Nanobody designs against a gammaproteobacterial MPN domain-containing protein

Target sequence: MQHALANRQHETFAVLYLNNQHAILDMEELFQGTIDAASVYPREVVRHVLNKGAAAVILCHNHPSGSTQASQADIQITRRLQSALELIDVRVLDHLIVAGSHVVSFTEQGLM

Starting nanobody: EVQLVESGGGLVQAGGSLRLSCVASGIILRFTFNAWYRQPPGNERDWVATIVAGYTGYADSVKGRFTVSRDNAKNTLYLQMNSLEPEDTATYYCWDIWNKIWGQGTLVTVSS

Modelled complex:
């Protein structure tokens, strides 16, 4: 399978940037390593969002283990980013976890 | 090897309809983010429509007339174009942001 995050050996956090009409502005891999408050920096996400002129984002990261379960750390960082981006009028539309051949959506799981 | 191949273009009268197809190989479209663009003769490539996760978006000039969709079983992206106008004349391209791959394009000519 050719999903960009599916074969990564480390957790990688990426952001898809969208305008108000949902045109794709860019996508960037911003952080590597265990995804938690120590490795994902809201101020960097905000800086990149502003530089791209984004109105909405989709958050993505992978689980190299293949686990489809969102961790409490995943949920907590998502809520932190939603709060930070809401202040500048940027919507977090979803958070996707790539786990092997599976993609899990926070919105579909009721986690957002 | 990742490839996107568009088809379905042709000559059509104003007010008519066409459905464009974009068949993907080497990637699974359900796990990636895609858009349609068009390049009118002598002009730059313009965004037409986006399909990302459960979200779609459309340029103002096509909203209400064009519909983007995906058939996961056929690994194919579609653009249904209704109520075509001469200004819709362009080469239409599908695009995948994760792999940064364009198709070869399919020409649509709308005559009055």
């Amino acid at each position: 399978m050719q999903h960009a995050l599916a074969n990564r050996q480390h957790e990688t956090f990426a952001v898809l940037y969208l305008n108000n009409q949902h045109a794709i502005l860019d996508m960037e891999e911003l952080f590597q390593g265990t995804i938690d408050a120590a490795s994902v920096y809201p101020r960097e996400v905000v800086r990149h969002v502003l530089n791209k002129g984004a109105a909405a984002v989709i958050l993505c990261h992978n689980h190299p283990s293949g686990s489809t379960q969102a961790s409490q750390a995943d949920i907590q960082i998502t809520r932190r980013l939603q709060s930070a981006l809401e202040l500048i009028d940027v919507r977090v539309l979803d958070h996707l976890i790539v786990a092997g051949s599976h993609v899990v959506s926070f919105t579909e799981q009721g986690l957002m | 090897e990742v490839q996107l191949v568009e088809s379905g273009g042709g000559l059509v009268q104003a007010g008519g309809s066409l459905r464009l197809s974009c068949v993907a190989s080497g990637i699974i479209l359900r796990f990636t983010f895609n858009a349609w663009y068009r390049q009118p003769p002598g002009n730059e490539r313009d965004w037409v429509a986006t399909i990302v996760a459960g979200y779609t978006g459309y340029a103002d000039s096509v909203k209400g007339r064009f519909t983007v969709s995906r058939d996961n079983a056929k690994n194919t992206l579609y653009l249904q174009m209704n109520s075509l106008e001469p200004e819709d004349t362009a080469t239409y391209y599908c695009w995948d942001i994760w792999n940064k791959i364009w198709g070869q394009g399919t020409l649509v000519t709308v005559s009055s």

The site centred on a hydrophobic patch of target strands (Leu16, Met27, Ile58, Cys60, Leu96), bordered by the Gln21–Ile24 loop, Leu93, Val103 and the N-terminal residues. All structures and changes in binding here were predicted, and none was measured.

Numbering is sequential along each chain rather than by an antibody scheme. Replaced residues are the binder's, and their contact partners are the target's. The baseline is the best design so far.

1. The first design combined Phe31→Leu and Phe33→Tyr in CDR1 with Tyr55→Phe in CDR2. Phe31 had touched His3, Ser101 and Val103; Phe33 had covered Leu16, Met27, Cys60 and Leu96; and Tyr55 had lain against His22 and Leu93, hydrogen-bonding to the latter's backbone. Together, the replacements hurt predicted binding badly. Leu31 kept only Val103, Tyr33 touched Ile58 and Leu96, and Phe55 lost the hydrogen bond. Any of these could have contributed.

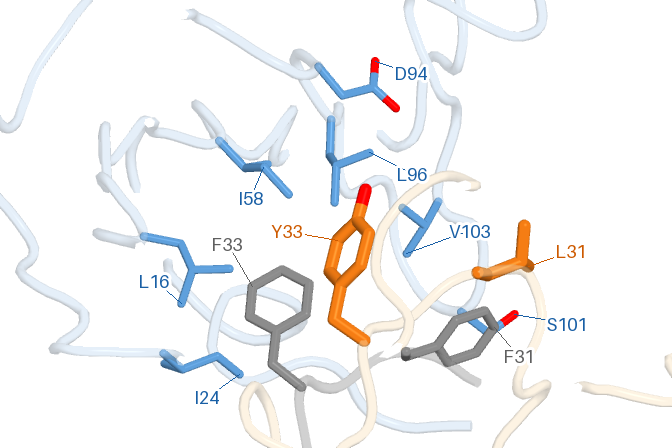
Phe33→Tyr and Phe31→Leu near target Leu16, Ile58, Leu96 and Val103, with old side chains gray, new ones orange and target residues blue. Each close-up shows one of several predicted models, with close polar atoms joined by dashes; the description keeps to bonds found in a majority of the models.

2. Val52→Met changed a CDR2 residue nestled against Leu16, Ile24 and Ile58. It made the nanobody a far poorer predicted binder than the baseline. No reliable pose emerged; perhaps methionine was too long for the space that valine filled.

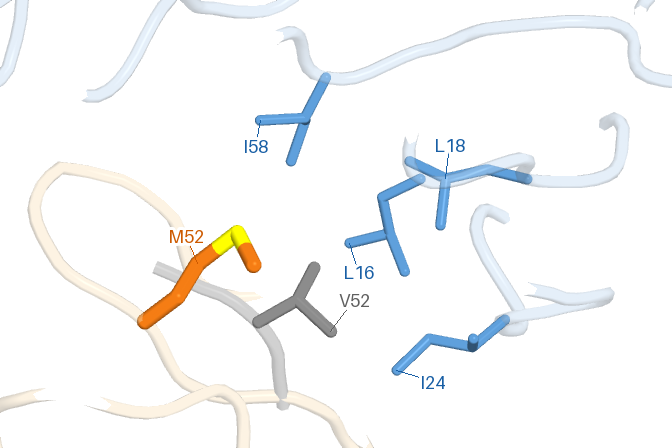
Val52→Met with target Leu16, Leu18, Ile24 and Ile58.

3. Ala59→Thr altered a CDR2 residue that only grazed Gln21. The modelled interaction was essentially unaffected. Threonine grazed Gln21 too, suggesting that this peripheral position had room to spare.

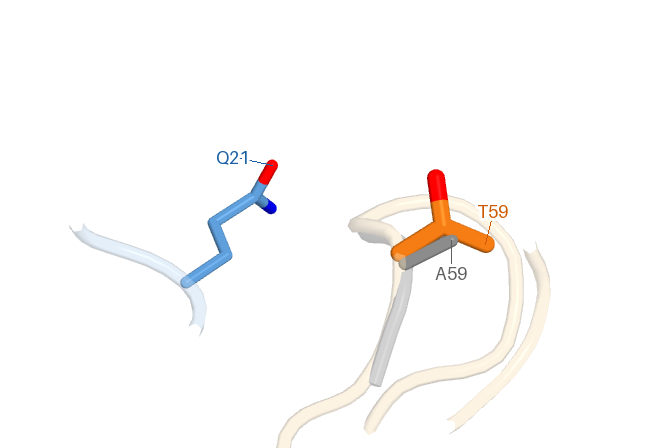
Ala59→Thr beside target Gln21.

4. Asn34→Leu, in CDR1, replaced a residue in marginal contact with Ile24. Predicted binding weakened. Leucine came no more into contact, while binder Phe31 lost its packing and backbone hydrogen bond with His3, hinting at an indirect shift in the loop.

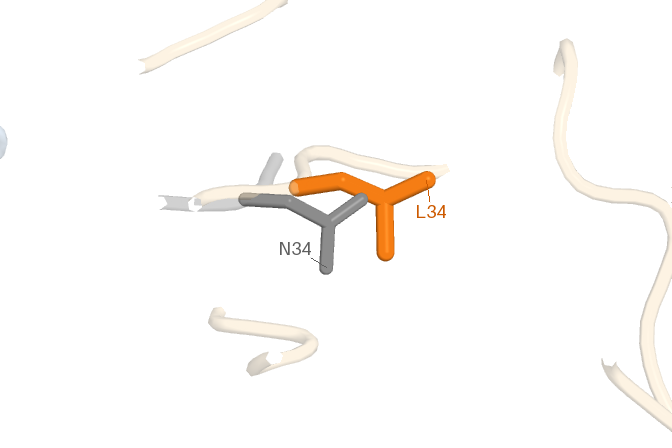
Asn34→Leu, with no target residue near enough to draw.

5. Gly57→Ser in CDR2 came with Ile97→Trp and Asn99→Thr in CDR3. Ile97 had packed against Leu16, Ile24, Asp26 and Met27, whereas Gly57 had brushed Gln21 and His22, and Asn99 had brushed Gln2. The result was likely a much poorer binder, and it could not be placed confidently. Crowding by tryptophan is plausible, but that replacement was never tested alone.

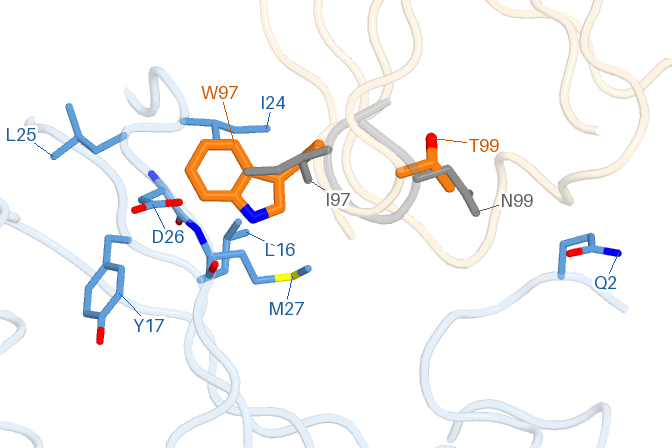
Ile97→Trp and Asn99→Thr laid onto the earlier pose, near target Gln2, Leu16, Ile24, Asp26 and Met27.

6. Phe33→Trp enlarged the ring lying on Leu16, Met27, Cys60 and Leu96. Computed binding decreased. Tryptophan traded Met27 for Ile58, and binder Thr50 stopped packing against His22, so the extra bulk may have nudged the nanobody out of position.

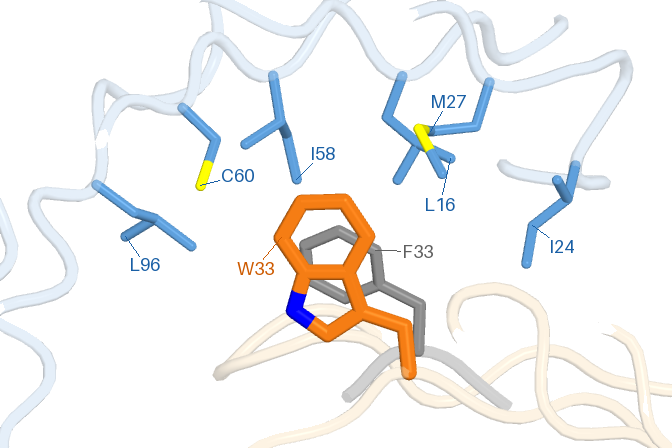
Phe33→Trp among target Leu16, Met27, Ile58, Cys60 and Leu96.

7. Gly26→Val in CDR1 was combined with Tyr55→Arg and Asn99→Gln. Gly26 and Asn99 had skimmed Gln2, and Tyr55 had engaged His22 and Leu93. The combination hurt predicted binding. Arg55 kept Leu93 and formed a salt bridge with Asp94 but gave up His22, while binder Phe31 lost His3 and Ser101. The new charge pair apparently did not offset the other changes.

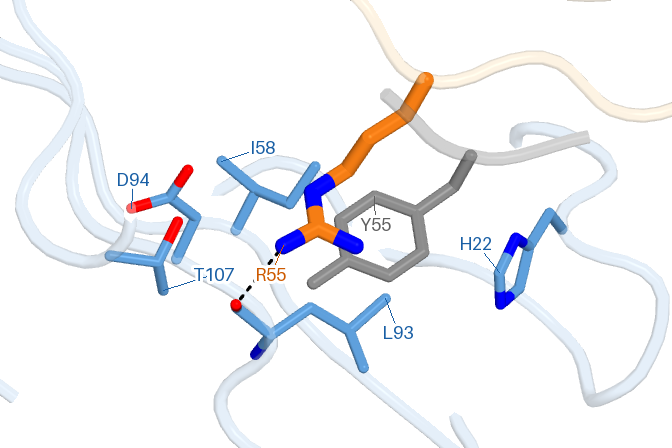
Tyr55→Arg with target His22, Leu93 and Asp94.

8. This design carried Phe31→Asp, Asn34→Ile and Trp98→Asp. Phe31 had touched His3, Ser101 and Val103, Asn34 had grazed Ile24, and Trp98 in CDR3 had spanned His3, Ala4, Leu5, Met27 and Cys60. These made the nanobody a poorer predicted binder. Both aspartates hydrogen-bonded to the Met1 backbone, but position 98 abandoned all its former partners. Exchanging large rings for small charges probably sacrificed hydrophobic burial.

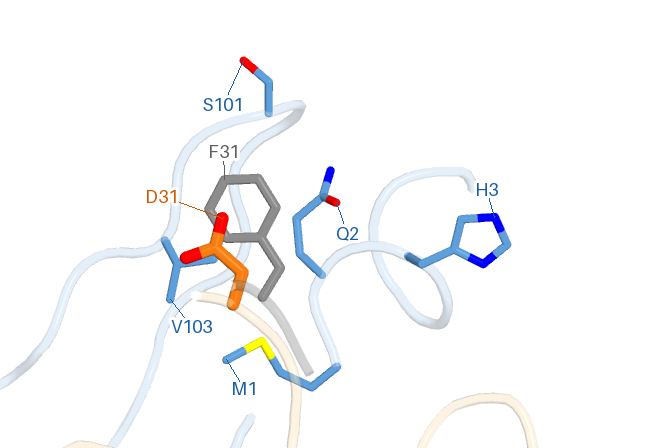
Phe31→Asp near target Met1, Gln2, His3 and Val103.

9. Phe33→Tyr, now alone, added a hydroxyl to the ring over Leu16, Met27, Cys60 and Leu96. The modelled interaction suffered. Tyrosine gained Ile58 but lost Met27 and Cys60, and binder Phe31 came away from His3. As with tryptophan, a larger, more polar ring seemed to fit this greasy patch less well.

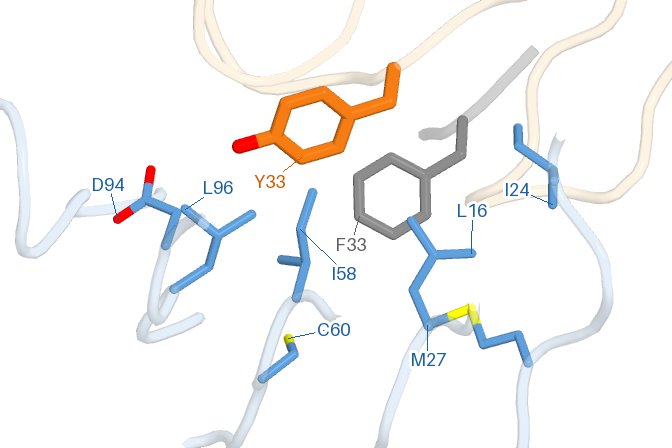
Phe33→Tyr among target Leu16, Met27, Ile58, Cys60 and Leu96.

10. Tyr55→Gly removed the side chain that rested on His22 and Leu93 and hydrogen-bonded to the Leu93 backbone. Predicted binding weakened. Glycine hardly reached His22, and binder Val52 lost Leu16 and Ile24, suggesting that a side chain here helped seat CDR2.

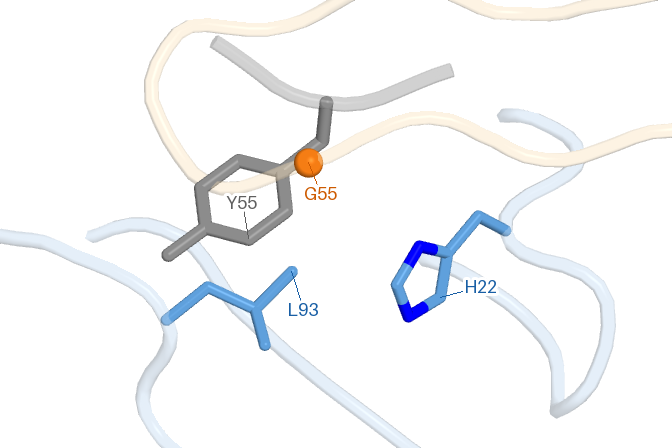
Tyr55→Gly beside target His22 and Leu93.

11. Ile97→Glu introduced a charge where isoleucine had touched Leu16, Ile24, Asp26 and Met27. This was likely a better binder, and it became the baseline. Glutamate kept the last three contacts and hydrogen-bonded to the Met27 backbone, while binder Lys100 formed a salt bridge with Asp26. Those gains may have outweighed having a like charge close to Asp26.

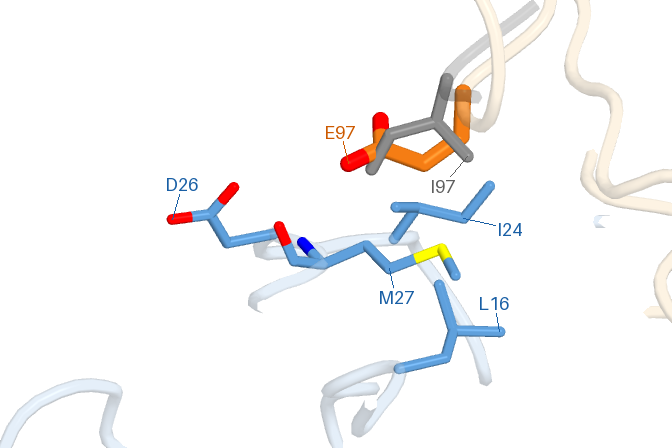
Ile97→Glu with target Leu16, Ile24, Asp26 and Met27.

12. Phe31→Ile and Phe33→Thr came with Thr50→Val in CDR2. Phe31 had touched Val103, Phe33 had covered the hydrophobic patch, and Thr50 had packed against His22 and Ile24, hydrogen-bonding to the His22 backbone. Computed binding dropped sharply, leaving no dependable pose. Valine lacks threonine's hydroxyl, but two rings disappeared as well, so the cause stayed unresolved.

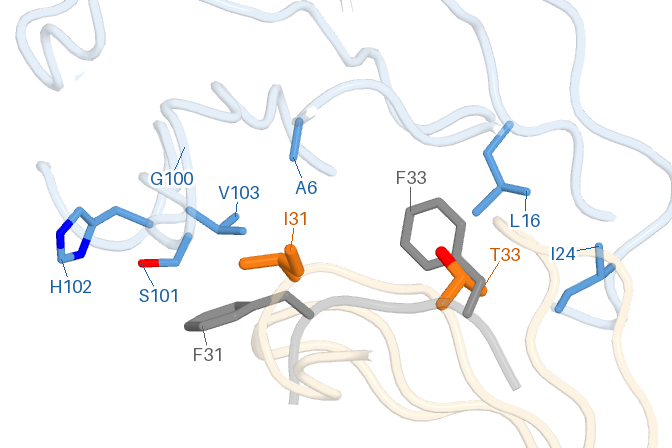
Phe33→Thr and Phe31→Ile near target Leu16, Ile24 and Val103.

13. Trp98→Leu shrank the side chain then touching His3, Ala4, Leu5 and Met27. It neither helped nor hurt predicted binding appreciably. Leucine kept only Ala4, while binder Phe31 picked up Ser101 and His102, possibly in compensation. Tryptophan was retained.

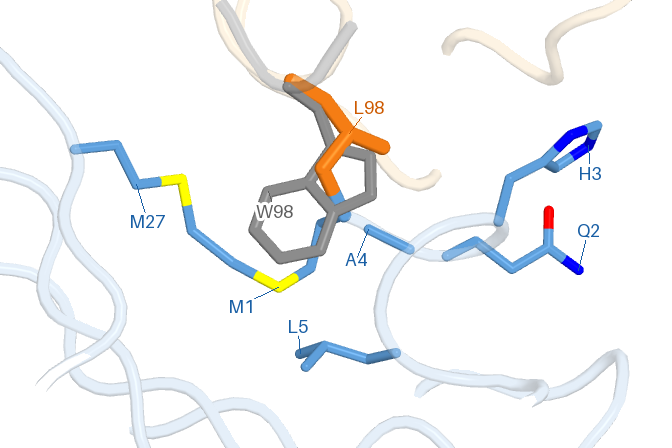
Trp98→Leu near target His3, Ala4, Leu5 and Met27.

14. Tyr55→His changed the ring that, in this baseline, packed against His22 and Leu93. It made the nanobody a better predicted binder and was carried forward alongside Glu97. Histidine touched Ile58, Leu93 and Asp94 and hydrogen-bonded to Asp94. A compact polar ring probably suited this part-hydrophobic, part-acidic spot, offering both packing and a hydrogen-bond donor.

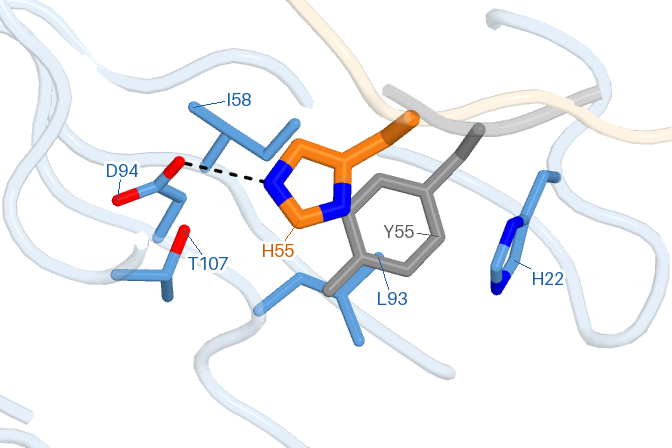
Tyr55→His with target His22, Ile58, Leu93 and Asp94.

15. Phe31→Asn replaced a ring that by now had no persistent target contact. The modelled interaction suffered. Asparagine touched Val103 and binder Trp98 gained Ala4, so the contacts did not explain the decline.

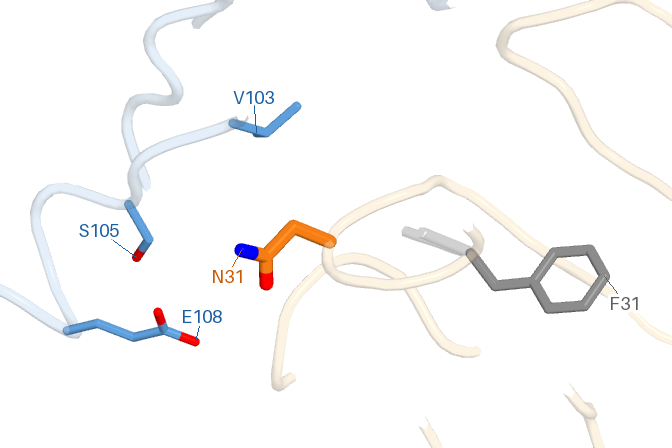
Phe31→Asn, with the old binder laid onto the new pose, near target Val103, Ser105 and Glu108.

16. Phe31→Asn was next combined with Phe33→Pro and Trp98→Phe. Phe31 had lacked a steady partner, Phe33 had covered Leu16, Met27, Cys60 and Leu96, and Trp98 had lain along Met1, Gln2, His3 and Leu5, hydrogen-bonding to Met1. Predicted binding improved, and all three entered the baseline. Pro33 touched only Leu16, while Phe98 took over Met27 and Cys60 and also contacted Met1, Gln2, Val98 and Val103. Asn31 hydrogen-bonded to Glu108 and the Val103 backbone, and binder Arg30 formed a salt bridge with Glu108. Proline may have made room for Phe98, though neither was tested alone. Asn31 by itself had been unfavorable, so context evidently mattered.

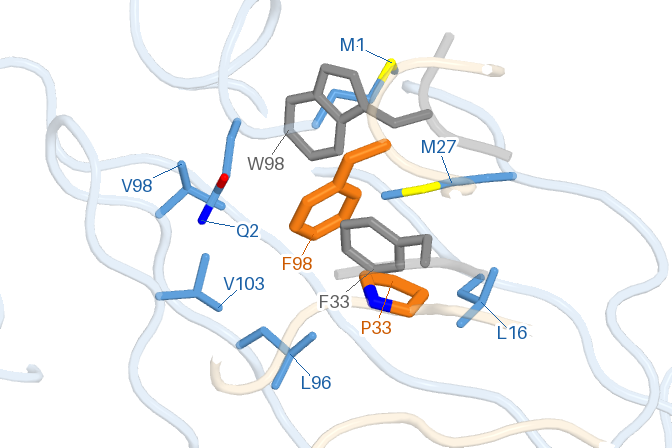
Trp98→Phe and Phe33→Pro with target Leu16, Met27, Val98 and Val103.

17. Gly57→Tyr put a ring where glycine had skimmed Gln21 and His22. The design was likely on par with the baseline, which stayed in place. Tyrosine packed against His22 and Leu93, but binder His55 lost Leu93 and binder Thr56 lost its backbone hydrogen bond to His22. Gains and losses apparently cancelled.

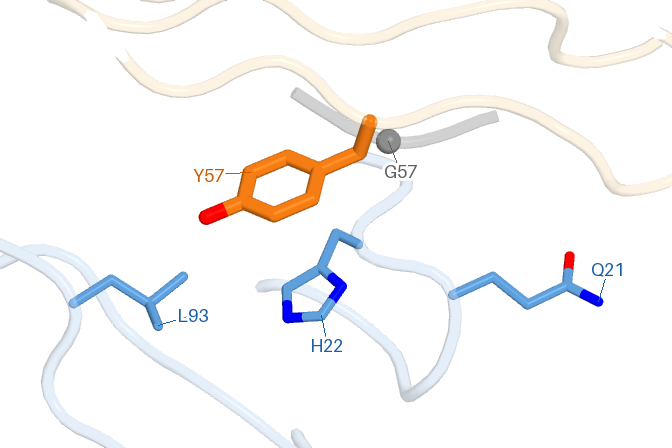
Gly57→Tyr beside target Gln21, His22 and Leu93.

The best design overall was design 16, carrying Phe31→Asn, Phe33→Pro, Tyr55→His, Ile97→Glu and Trp98→Phe. It was predicted to bind far better than the starting nanobody, with a confidently modelled interface.

Final nanobody: EVQLVESGGGLVQAGGSLRLSCVASGIILRNTPNAWYRQPPGNERDWVATIVAGHTGYADSVKGRFTVSRDNAKNTLYLQMNSLEPEDTATYYCWDEFNKIWGQGTLVTVSS

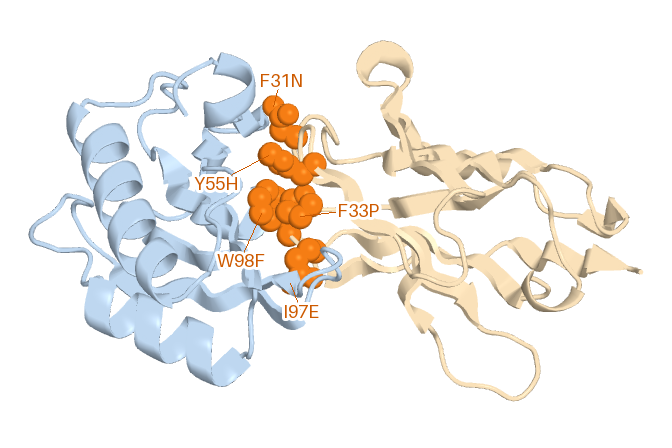
The final complex, with the target pale blue, the binder pale orange and side chains that differ from the start as orange spheres.

For this target, the predictions favored a hydrophobic centre with polar contacts around it. Target Met27 and Cys60 were best covered by a phenylalanine, supplied first from binder position 33 and finally from 98, paired with Pro33. Compact Val52 suited Ile58. At the rim, the predictions favored histidine at 55 against Leu93 and Asp94, and glutamate at 97 beside Met27. Binder Asn31 and Arg30 engaged target Glu108, although Asn31 was favored only in combination. Binder Trp47, Thr50, Thr56, Tyr58 and Asp60 held the target's Gln21–Ile24 loop through packing and hydrogen bonds.

The predictions argued against tyrosine or tryptophan at 33, methionine at 52, leucine at 34 and glycine at 55. Extra bulk at 57 or 59 brought no predicted gain.